The target is a bacterial response regulatory domain-containing protein, or possibly one domain of it. The site is an acidic helical stretch with exposed hydrophobic side chains, bordered by a strand and nearby loops.

Target sequence: MARKILIVDDEPSITVPLKFLMEQNRFDVMVVHSGEDALTAIEVFEPDLVLLDVMLPAVDGFQVCQSLRENPLRKNLKIVFLSAMTRDLDIAKGNTLGADAYITKPFSNAEVVRQVKDLLSG

Starting binder, a nanobody: QVQLQESGGGLVQAGGSLRLSCAASGRTDGIIFLAWFRQTPGKEREFVAAIHWVLDLLLYADSVKGRLTISRGNAKNTVSLQMNVLKPDDTAVYYCAAKITQGGRYKRYWGQGTQVTVSS

Co-folded model of the target and the binder:
Amino acid sequence: MARKILIVDDEPSITVPLKFLMEQNRFDVMVVHSGEDALTAIEVFEPDLVLLDVMLPAVDGFQVCQSLRENPLRKNLKIVFLSAMTRDLDIAKGNTLGADAYITKPFSNAEVVRQVKDLLSG
Amino acid sequence: QVQLQESGGGLVQAGGSLRLSCAASGRTDGIIFLAWFRQTPGKEREFVAAIHWVLDLLLYADSVKGRLTISRGNAKNTVSLQMNVLKPDDTAVYYCAAKITQGGRYKRYWGQGTQVTVSS
Repeated sequence: MARKILIVDDEPSITVPLKFLMEQNRFDVMVVHSGEDALTAIEVFEPDLVLLDVMLPAVDGFQVCQSLRENPLRKNLKIVFLSAMTRDLDIAKGNTLGADAYITKPFSNAEVVRQVKDLLSG
Repeated sequence: QVQLQESGGGLVQAGGSLRLSCAASGRTDGIIFLAWFRQTPGKEREFVAAIHWVLDLLLYADSVKGRLTISRGNAKNTVSLQMNVLKPDDTAVYYCAAKITQGGRYKRYWGQGTQVTVSS
């Protein structure tokens, strides 16, 4: 059974090639474009890993991460930030909220694939 | 322990409309979502639309945005799917689904399905 990746980002220039990249690596992929949609999609799609943008309108990526980590039934869900916020404080906030990795934009395809595969190897 | 009853399927010409309904009964405390999925023969079930029951948030598959509308029904624990401008590609068995937290575990329930057939 293919592992499931949820991509949460409102930029098609990110989501379109990223979806293709994950599908080329044999992942089952769902894409949503807001933090609110992500909260429902996680229940419906039941992903193994979320690639999560921080800068989302209304419910941002930090709030999504916090909500997911407050649910003990989601303790095994892997959360990877993909963010243009590159300051040490932003990266530390992601780590404190319980993200498994933080990848800054712009990113290489190889780095994203490596992080995803490493986190899902079990 | 939870039963889902769909209704409203049928035969309709392209461009027409249908309204599906689903009622959840039994041990319905702890519902996380009610949703619609659909399936054509030989393919896996495809997500259509959901209501997050706790957060009152809607989610739609990209393929149905603007044509299909999910809403709470008038009766307790009911959901409706208004289907407009139907296309032959919308032909499928439509399943109601529920996700429920029971005893600290997730449980998913499915209805029996209702056939929607869209003729050209």

Every structure and outcome here is a computer prediction, and none has been measured in an assay. Residues are numbered sequentially along each chain, not by an antibody scheme. Substitutions are always in the binder, and the residues they touch belong to the target.

The first step is His52Gln, in CDR2, where the histidine lies against target Thr40. Is this variant predicted to improve on the running best, our starting design?

Result: No, it is a large step backward. No reliable binding arrangement emerges. The flat ring may suit Thr40 in a way a flexible amide cannot.

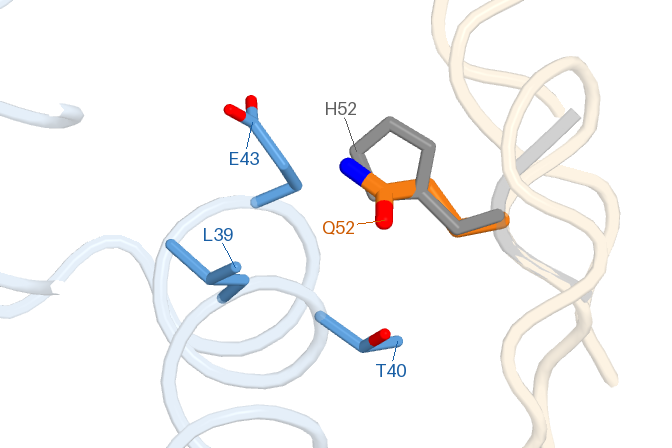
His52Gln near target Leu39, Thr40 and Glu43, with the old side chain gray, the new one orange and the target's residues blue. Here and below, any dashes link polar atoms that lie close in one sampled model; only those that persist from model to model count as bonds in the text.

Leu59, in CDR2, rests on target Asp37, Thr40 and Ala41, while Tyr106, in CDR3, hydrogen-bonds to Asn71 and lies against Leu73 and Arg74. Is Leu59Val with Tyr106Ala a predicted improvement or a regression?

Result: A large regression, with the binder's placement uncertain. Both side chains shrink, so either could leave a gap.

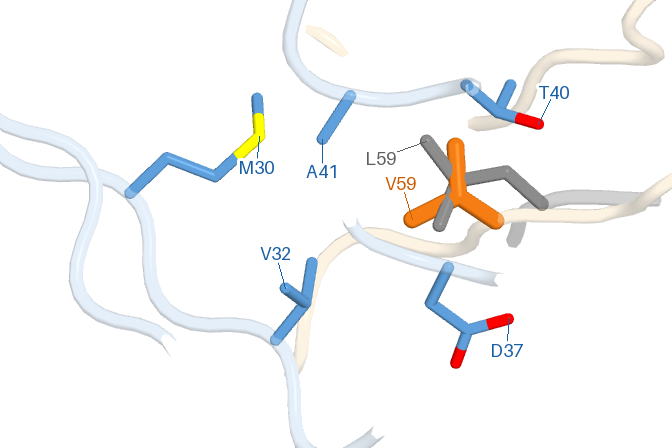
Leu59Val with target Met30, Val32, Asp37, Thr40 and Ala41.

Leu57, in CDR2, touches target Glu36 and Leu39. Would Leu57Asn be preferred over the running best?

Result: Yes, it is predicted to bind better, and it is carried forward. Asn57 leaves Leu39 but stays against Glu36, hydrogen-bonding to that residue's backbone and to Asp37 and Thr40. A short amide apparently satisfies polar groups that leucine could only cover.

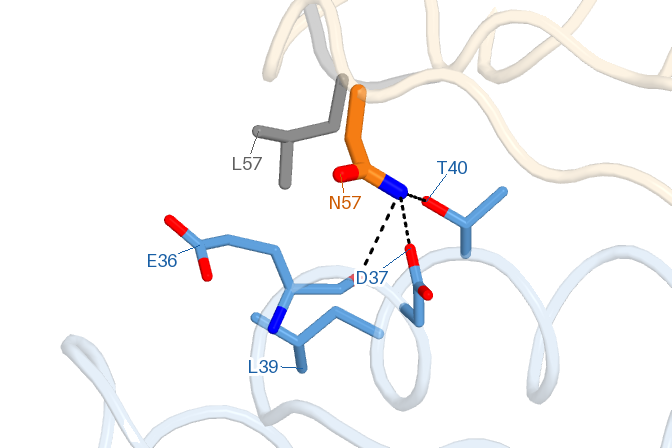
Leu57Asn with target Glu36, Asp37, Leu39 and Thr40.

Phe33, in CDR1, covers target Glu43 and Val44, and Leu59 sits on the helix around Thr40. With Phe33His and Leu59Tyr, would predicted binding get stronger?

Result: No, it would weaken sharply, and no dependable complex forms. Added polarity over Val44 or crowding at position 59 could be responsible.

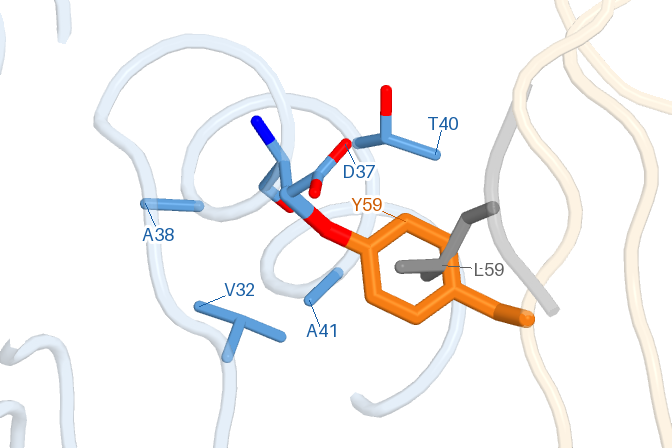
Leu59Tyr with target Val32, Asp37, Ala38, Thr40 and Ala41.

Next come Leu55Phe, Asn57Ile, Leu59Phe and Gly104Asn. In CDR2, Leu55 touches target Leu39, Asn57 makes its hydrogen bonds and Leu59 rests on the helix; Gly104, in CDR3, grazes Leu73. Has predicted binding improved?

Result: No, it has declined steeply. Phe55 keeps Leu39, Asn104 still grazes Leu73, and Phe59 reaches additionally to Met30 and Val32. Ile57 touches Glu36 and Leu39 without hydrogen bonds, a plausible cost, though no substitution is isolated. More contact need not mean a better design.

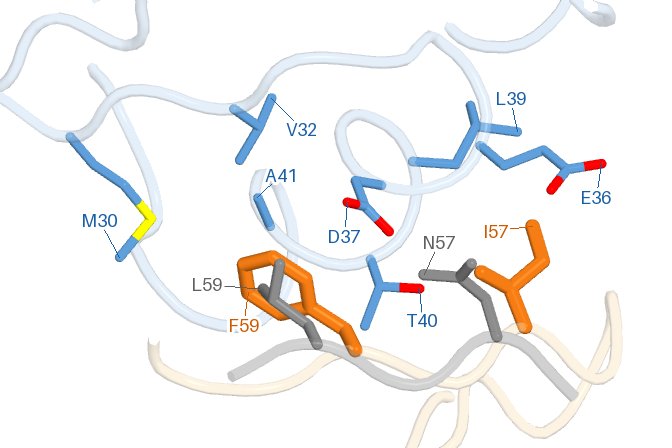
Leu59Phe and Asn57Ile with target Met30, Val32, Glu36, Asp37, Leu39, Thr40 and Ala41.

Ala50, in CDR2, only brushes target Thr40 and Val44. Arg108, in CDR3, hydrogen-bonds to the backbone of Glu43 and Val44 and forms a salt bridge with Glu46. Is Ala50Glu with Arg108Glu predicted to be an improvement?

Result: No, it is a major setback, with no trustworthy placement. Both substitutions bring negative charge toward an acidic surface, making repulsion likely.

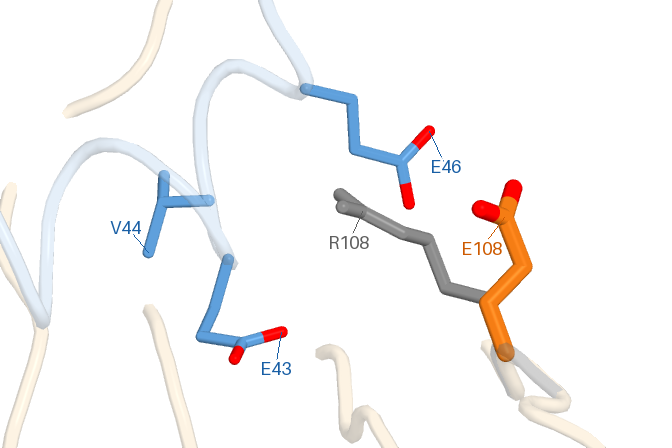
Arg108Glu, with the variant laid onto the earlier design's pose, beside target Glu43, Val44 and Glu46.

Now Leu59Trp alone replaces the leucine on target Asp37, Thr40 and Ala41. Is that a predicted improvement or a regression?

Result: A severe regression. The binder finds no convincing position, suggesting that the indole is too large for this spot.

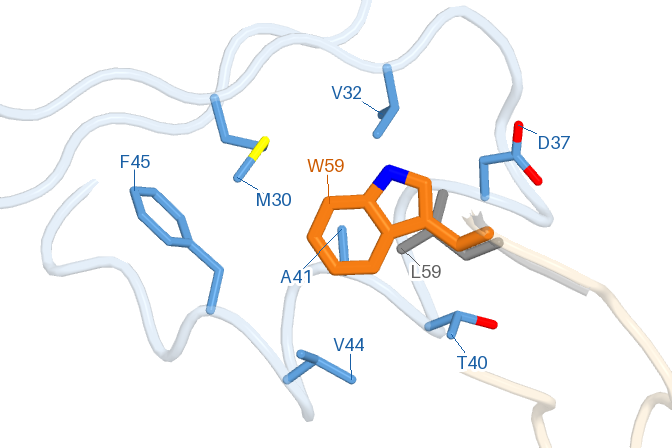
Leu59Trp with target Met30, Val32, Asp37, Thr40, Ala41, Val44 and Phe45.

Consider Phe33Ile, Asn57Arg, Thr101Ile and Tyr106Pro together. Phe33 covers target Glu43 and Val44, Asn57 bonds to the helix, Thr101 in CDR3 has no lasting contact, and Tyr106 meets Asn71, Leu73 and Arg74. Would this variant be preferred?

Result: No, the running best is predicted to bind far better. Ile33 keeps its partners and Ile101 gains none, but Arg57 loses the hydrogen bonds and Pro106 retains only Leu73. Binder Leu55 also leaves Leu39. A new hydrogen bond from binder Asp62 to target His33 apparently cannot compensate.

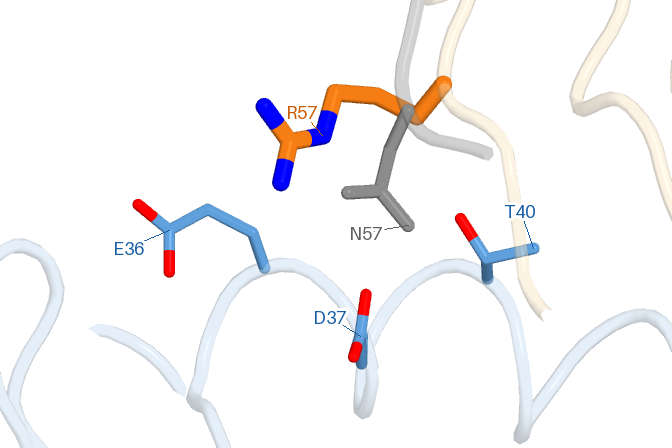
Asn57Arg with target Glu36, Asp37 and Thr40.

Leu55 leans on target Leu39. If the binder carried Leu55Asn, would predicted binding get stronger?

Result: No, it would weaken. Asn55 makes no lasting contact. The exchange that helps at position 57 here faces a hydrophobic side chain, which offers an amide nothing to bond with.

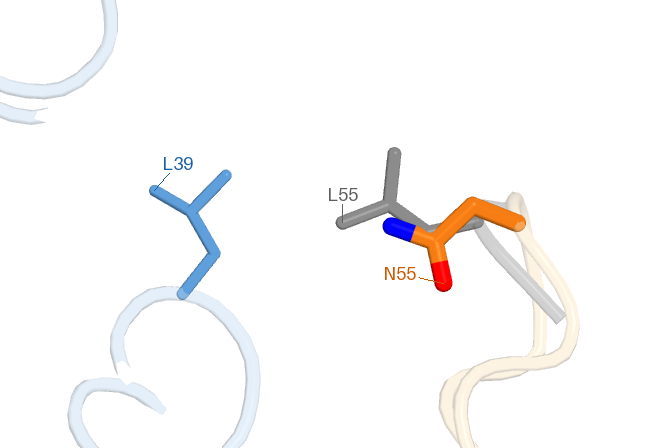
Leu55Asn with target Leu39.

The next step combines Ile32Arg, Asn57His, Gly104Ile and Arg105Ile. Ile32, in CDR1, lies against target Glu43, Asn57 bonds to Glu36, Asp37 and Thr40, and both CDR3 residues skim Leu73. Has predicted binding improved?

Result: No, it has fallen a long way. Arg32 forms a salt bridge with Glu43 and binder His52 gains a hydrogen bond to it, but binder Lys99 loses its own packing and salt bridge there. His57 still touches Glu36 but bonds only to Asp37. Ile104 skims Leu73, and Ile105 loses touch. The new charge pair may merely displace an existing one.

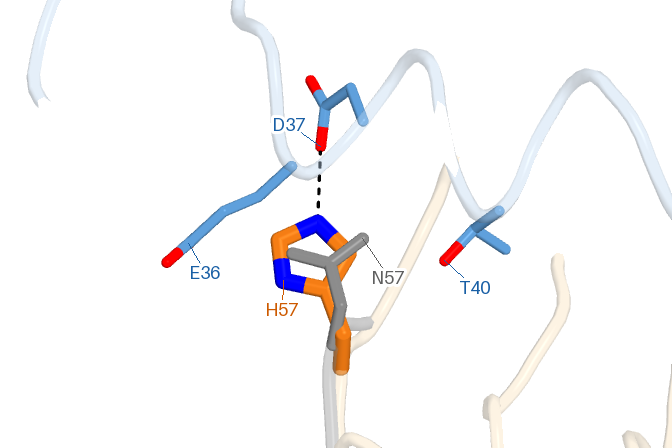
Asn57His with target Glu36, Asp37 and Thr40.

Now take Phe33Val, Leu34Met, Ile100Phe and Tyr106Phe. Phe33 covers target Glu43 and Val44, and Tyr106 meets Asn71, Leu73 and Arg74; Leu34 in CDR1 and Ile100 in CDR3 make no sustained contact. Is this predicted to improve on the running best?

Result: Yes, it is an improvement, and all four are kept. Val33 holds the same partners, Phe106 keeps Leu73 and Arg74 without the Asn71 bond, and Met34 and Phe100 stay clear of the target. Binder Arg108 gains packing on Glu46, while Lys99 loses its bond to the Glu43 backbone. These contacts do not explain the gain, and no one substitution can be credited.

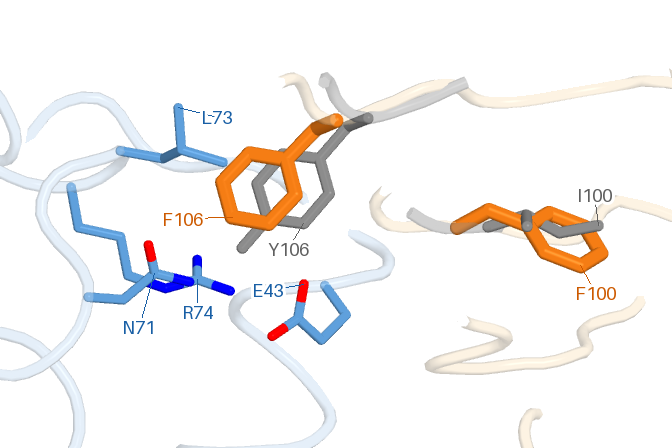
Tyr106Phe and Ile100Phe with target Glu43, Asn71, Leu73 and Arg74.

Ala50 sits at the edge of contact with target Thr40 and Val44, as Gly104 does with Leu73. Is Ala50Leu with Gly104Ile a predicted improvement or a regression?

Result: A large regression, without a credible bound position. Position 50 may lack room, or the CDR3 loop may need glycine's flexibility.

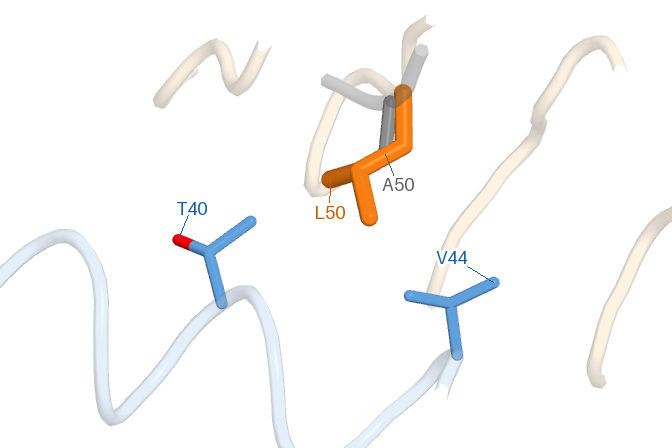
Ala50Leu with target Thr40 and Val44.

Then come Asn57Ser, Leu59Met, Thr101Arg and Gly104Lys. Asn57 and Leu59 hold the target helix, while Thr101 and Gly104 now both brush Leu73. Would this variant be preferred?

Result: No, the running best is predicted to be much stronger. Met59 keeps leucine's partners, Arg101 grazes Asn71 and Leu73, Lys104 grazes Leu73, and binder Lys99 regains its backbone bond. Ser57 touches Glu36 but makes none of asparagine's hydrogen bonds, again a possible cause.

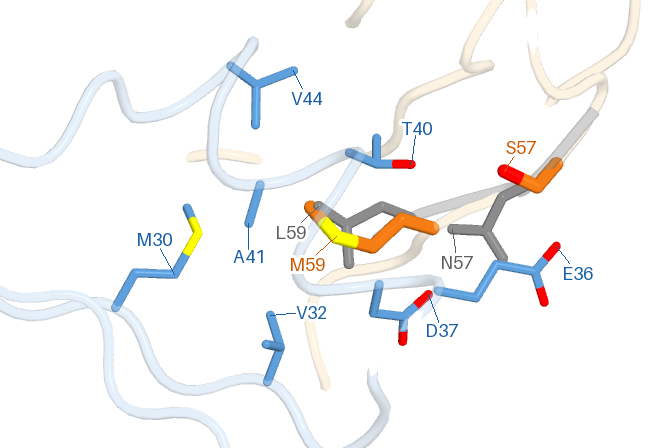
Leu59Met and Asn57Ser with target Met30, Val32, Glu36, Asp37, Thr40, Ala41 and Val44.

Arg108 bonds to the backbone of target Glu43 and Val44, lies against Val44 and Glu46, and pairs with the charge of Glu46. With Arg108Trp, would predicted binding get stronger?

Result: No, it would stay about the same, so arginine remains. Trp108 rests on Val44 and hydrogen-bonds to Glu46, and binder Lys99 recovers its bond to the Glu43 backbone. The trade seems even, so positive charge appears dispensable at position 108.

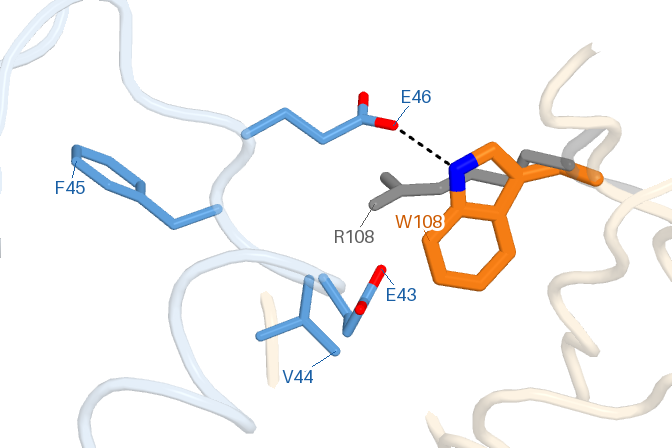
Arg108Trp with target Glu43, Val44, Phe45 and Glu46.

Ala50Gly removes the methyl group that brushes target Thr40 and Val44. Has predicted binding improved?

Result: No, it is on a par, and alanine stays. Gly50 makes no lasting contact, so the methyl probably contributes little.

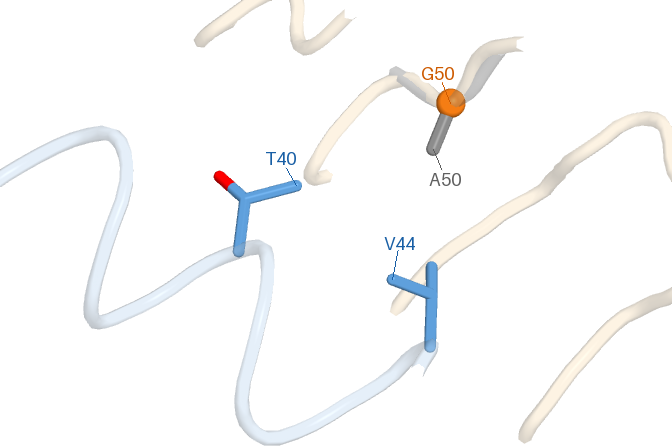
Ala50Gly with target Thr40 and Val44.

Val54Ala is paired with Arg108Trp. Val54, in CDR2, has no regular target partner, while Arg108 engages Glu43, Val44 and Glu46. Is the pair predicted to be an improvement?

Result: Yes, and both are carried forward. Trp108 and Lys99 behave as they do with Arg108Trp alone, and the binder's framework residue Phe47 loses touch with target Met30. Since tryptophan alone is neutral, Val54Ala seems to tip the balance, at least alongside it. Ala54 makes no steady contact, so the effect may come through loop shape.

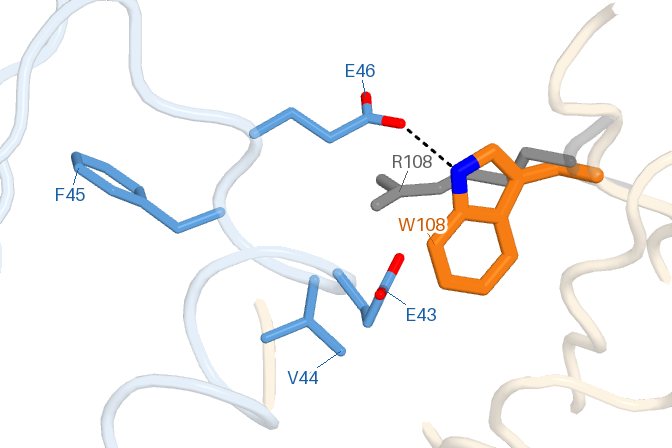
Arg108Trp with target Glu43, Val44, Phe45 and Glu46.

Ile32 rests against target Glu43. Is Ile32Pro a predicted improvement or a regression?

Result: A large regression. Pro32 loses that contact, and its rigid ring may also distort CDR1.

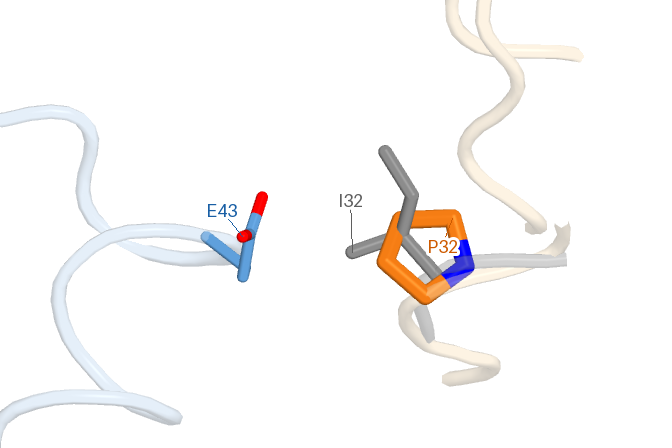
Ile32Pro with target Glu43.

The best design overall therefore carries Phe33Val, Leu34Met, Val54Ala, Leu57Asn, Ile100Phe, Tyr106Phe and Arg108Trp. It is predicted to bind far better than the start, and its interface is modelled with confidence.

Final sequence: QVQLQESGGGLVQAGGSLRLSCAASGRTDGIIVMAWFRQTPGKEREFVAAIHWALDNLLYADSVKGRLTISRGNAKNTVSLQMNVLKPDDTAVYYCAAKFTQGGRFKWYWGQGTQVTVSS

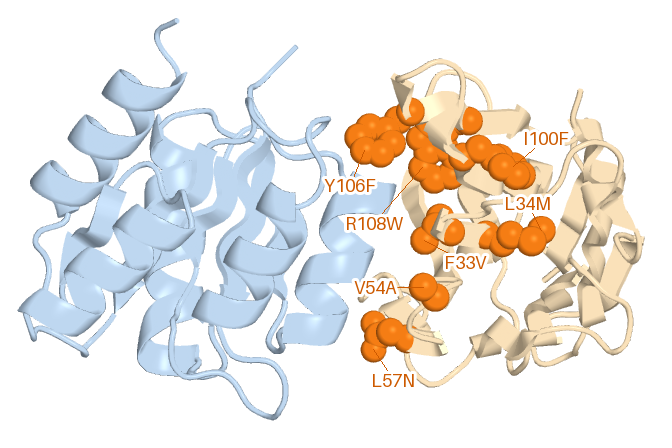
The whole final complex, with the target pale blue, the binder pale orange and the side chains that differ from the start as orange spheres.

So what does this target want? Along its helix, the predictions favor a closely matched CDR2: asparagine at 57 to hydrogen-bond with target Glu36, Asp37 and Thr40, histidine at 52 against Thr40, leucine at 55 on Leu39, and leucine at 59 over Asp37, Thr40 and Ala41. Every variant that replaces Asn57 or Leu59 fares much worse, though nearly all carry other substitutions too.

Further along, they favor hydrophobic side chains at binder positions 32 and 33 against Glu43, with Phe47 on Val44 and Lys99 pairing with Glu43 and Glu46. Position 108 accepts arginine or tryptophan, both able to cover Val44 and bond to Glu46. An aromatic ring at 106 suits Leu73 and Arg74, and small residues suit 50 and 54.

The predictions argue against proline at 32, glutamine at 52, asparagine at 55 and tryptophan at 59. Less certainly, they disfavor bulk at 50, replacing Gly104, and adding negative charge opposite this acidic surface.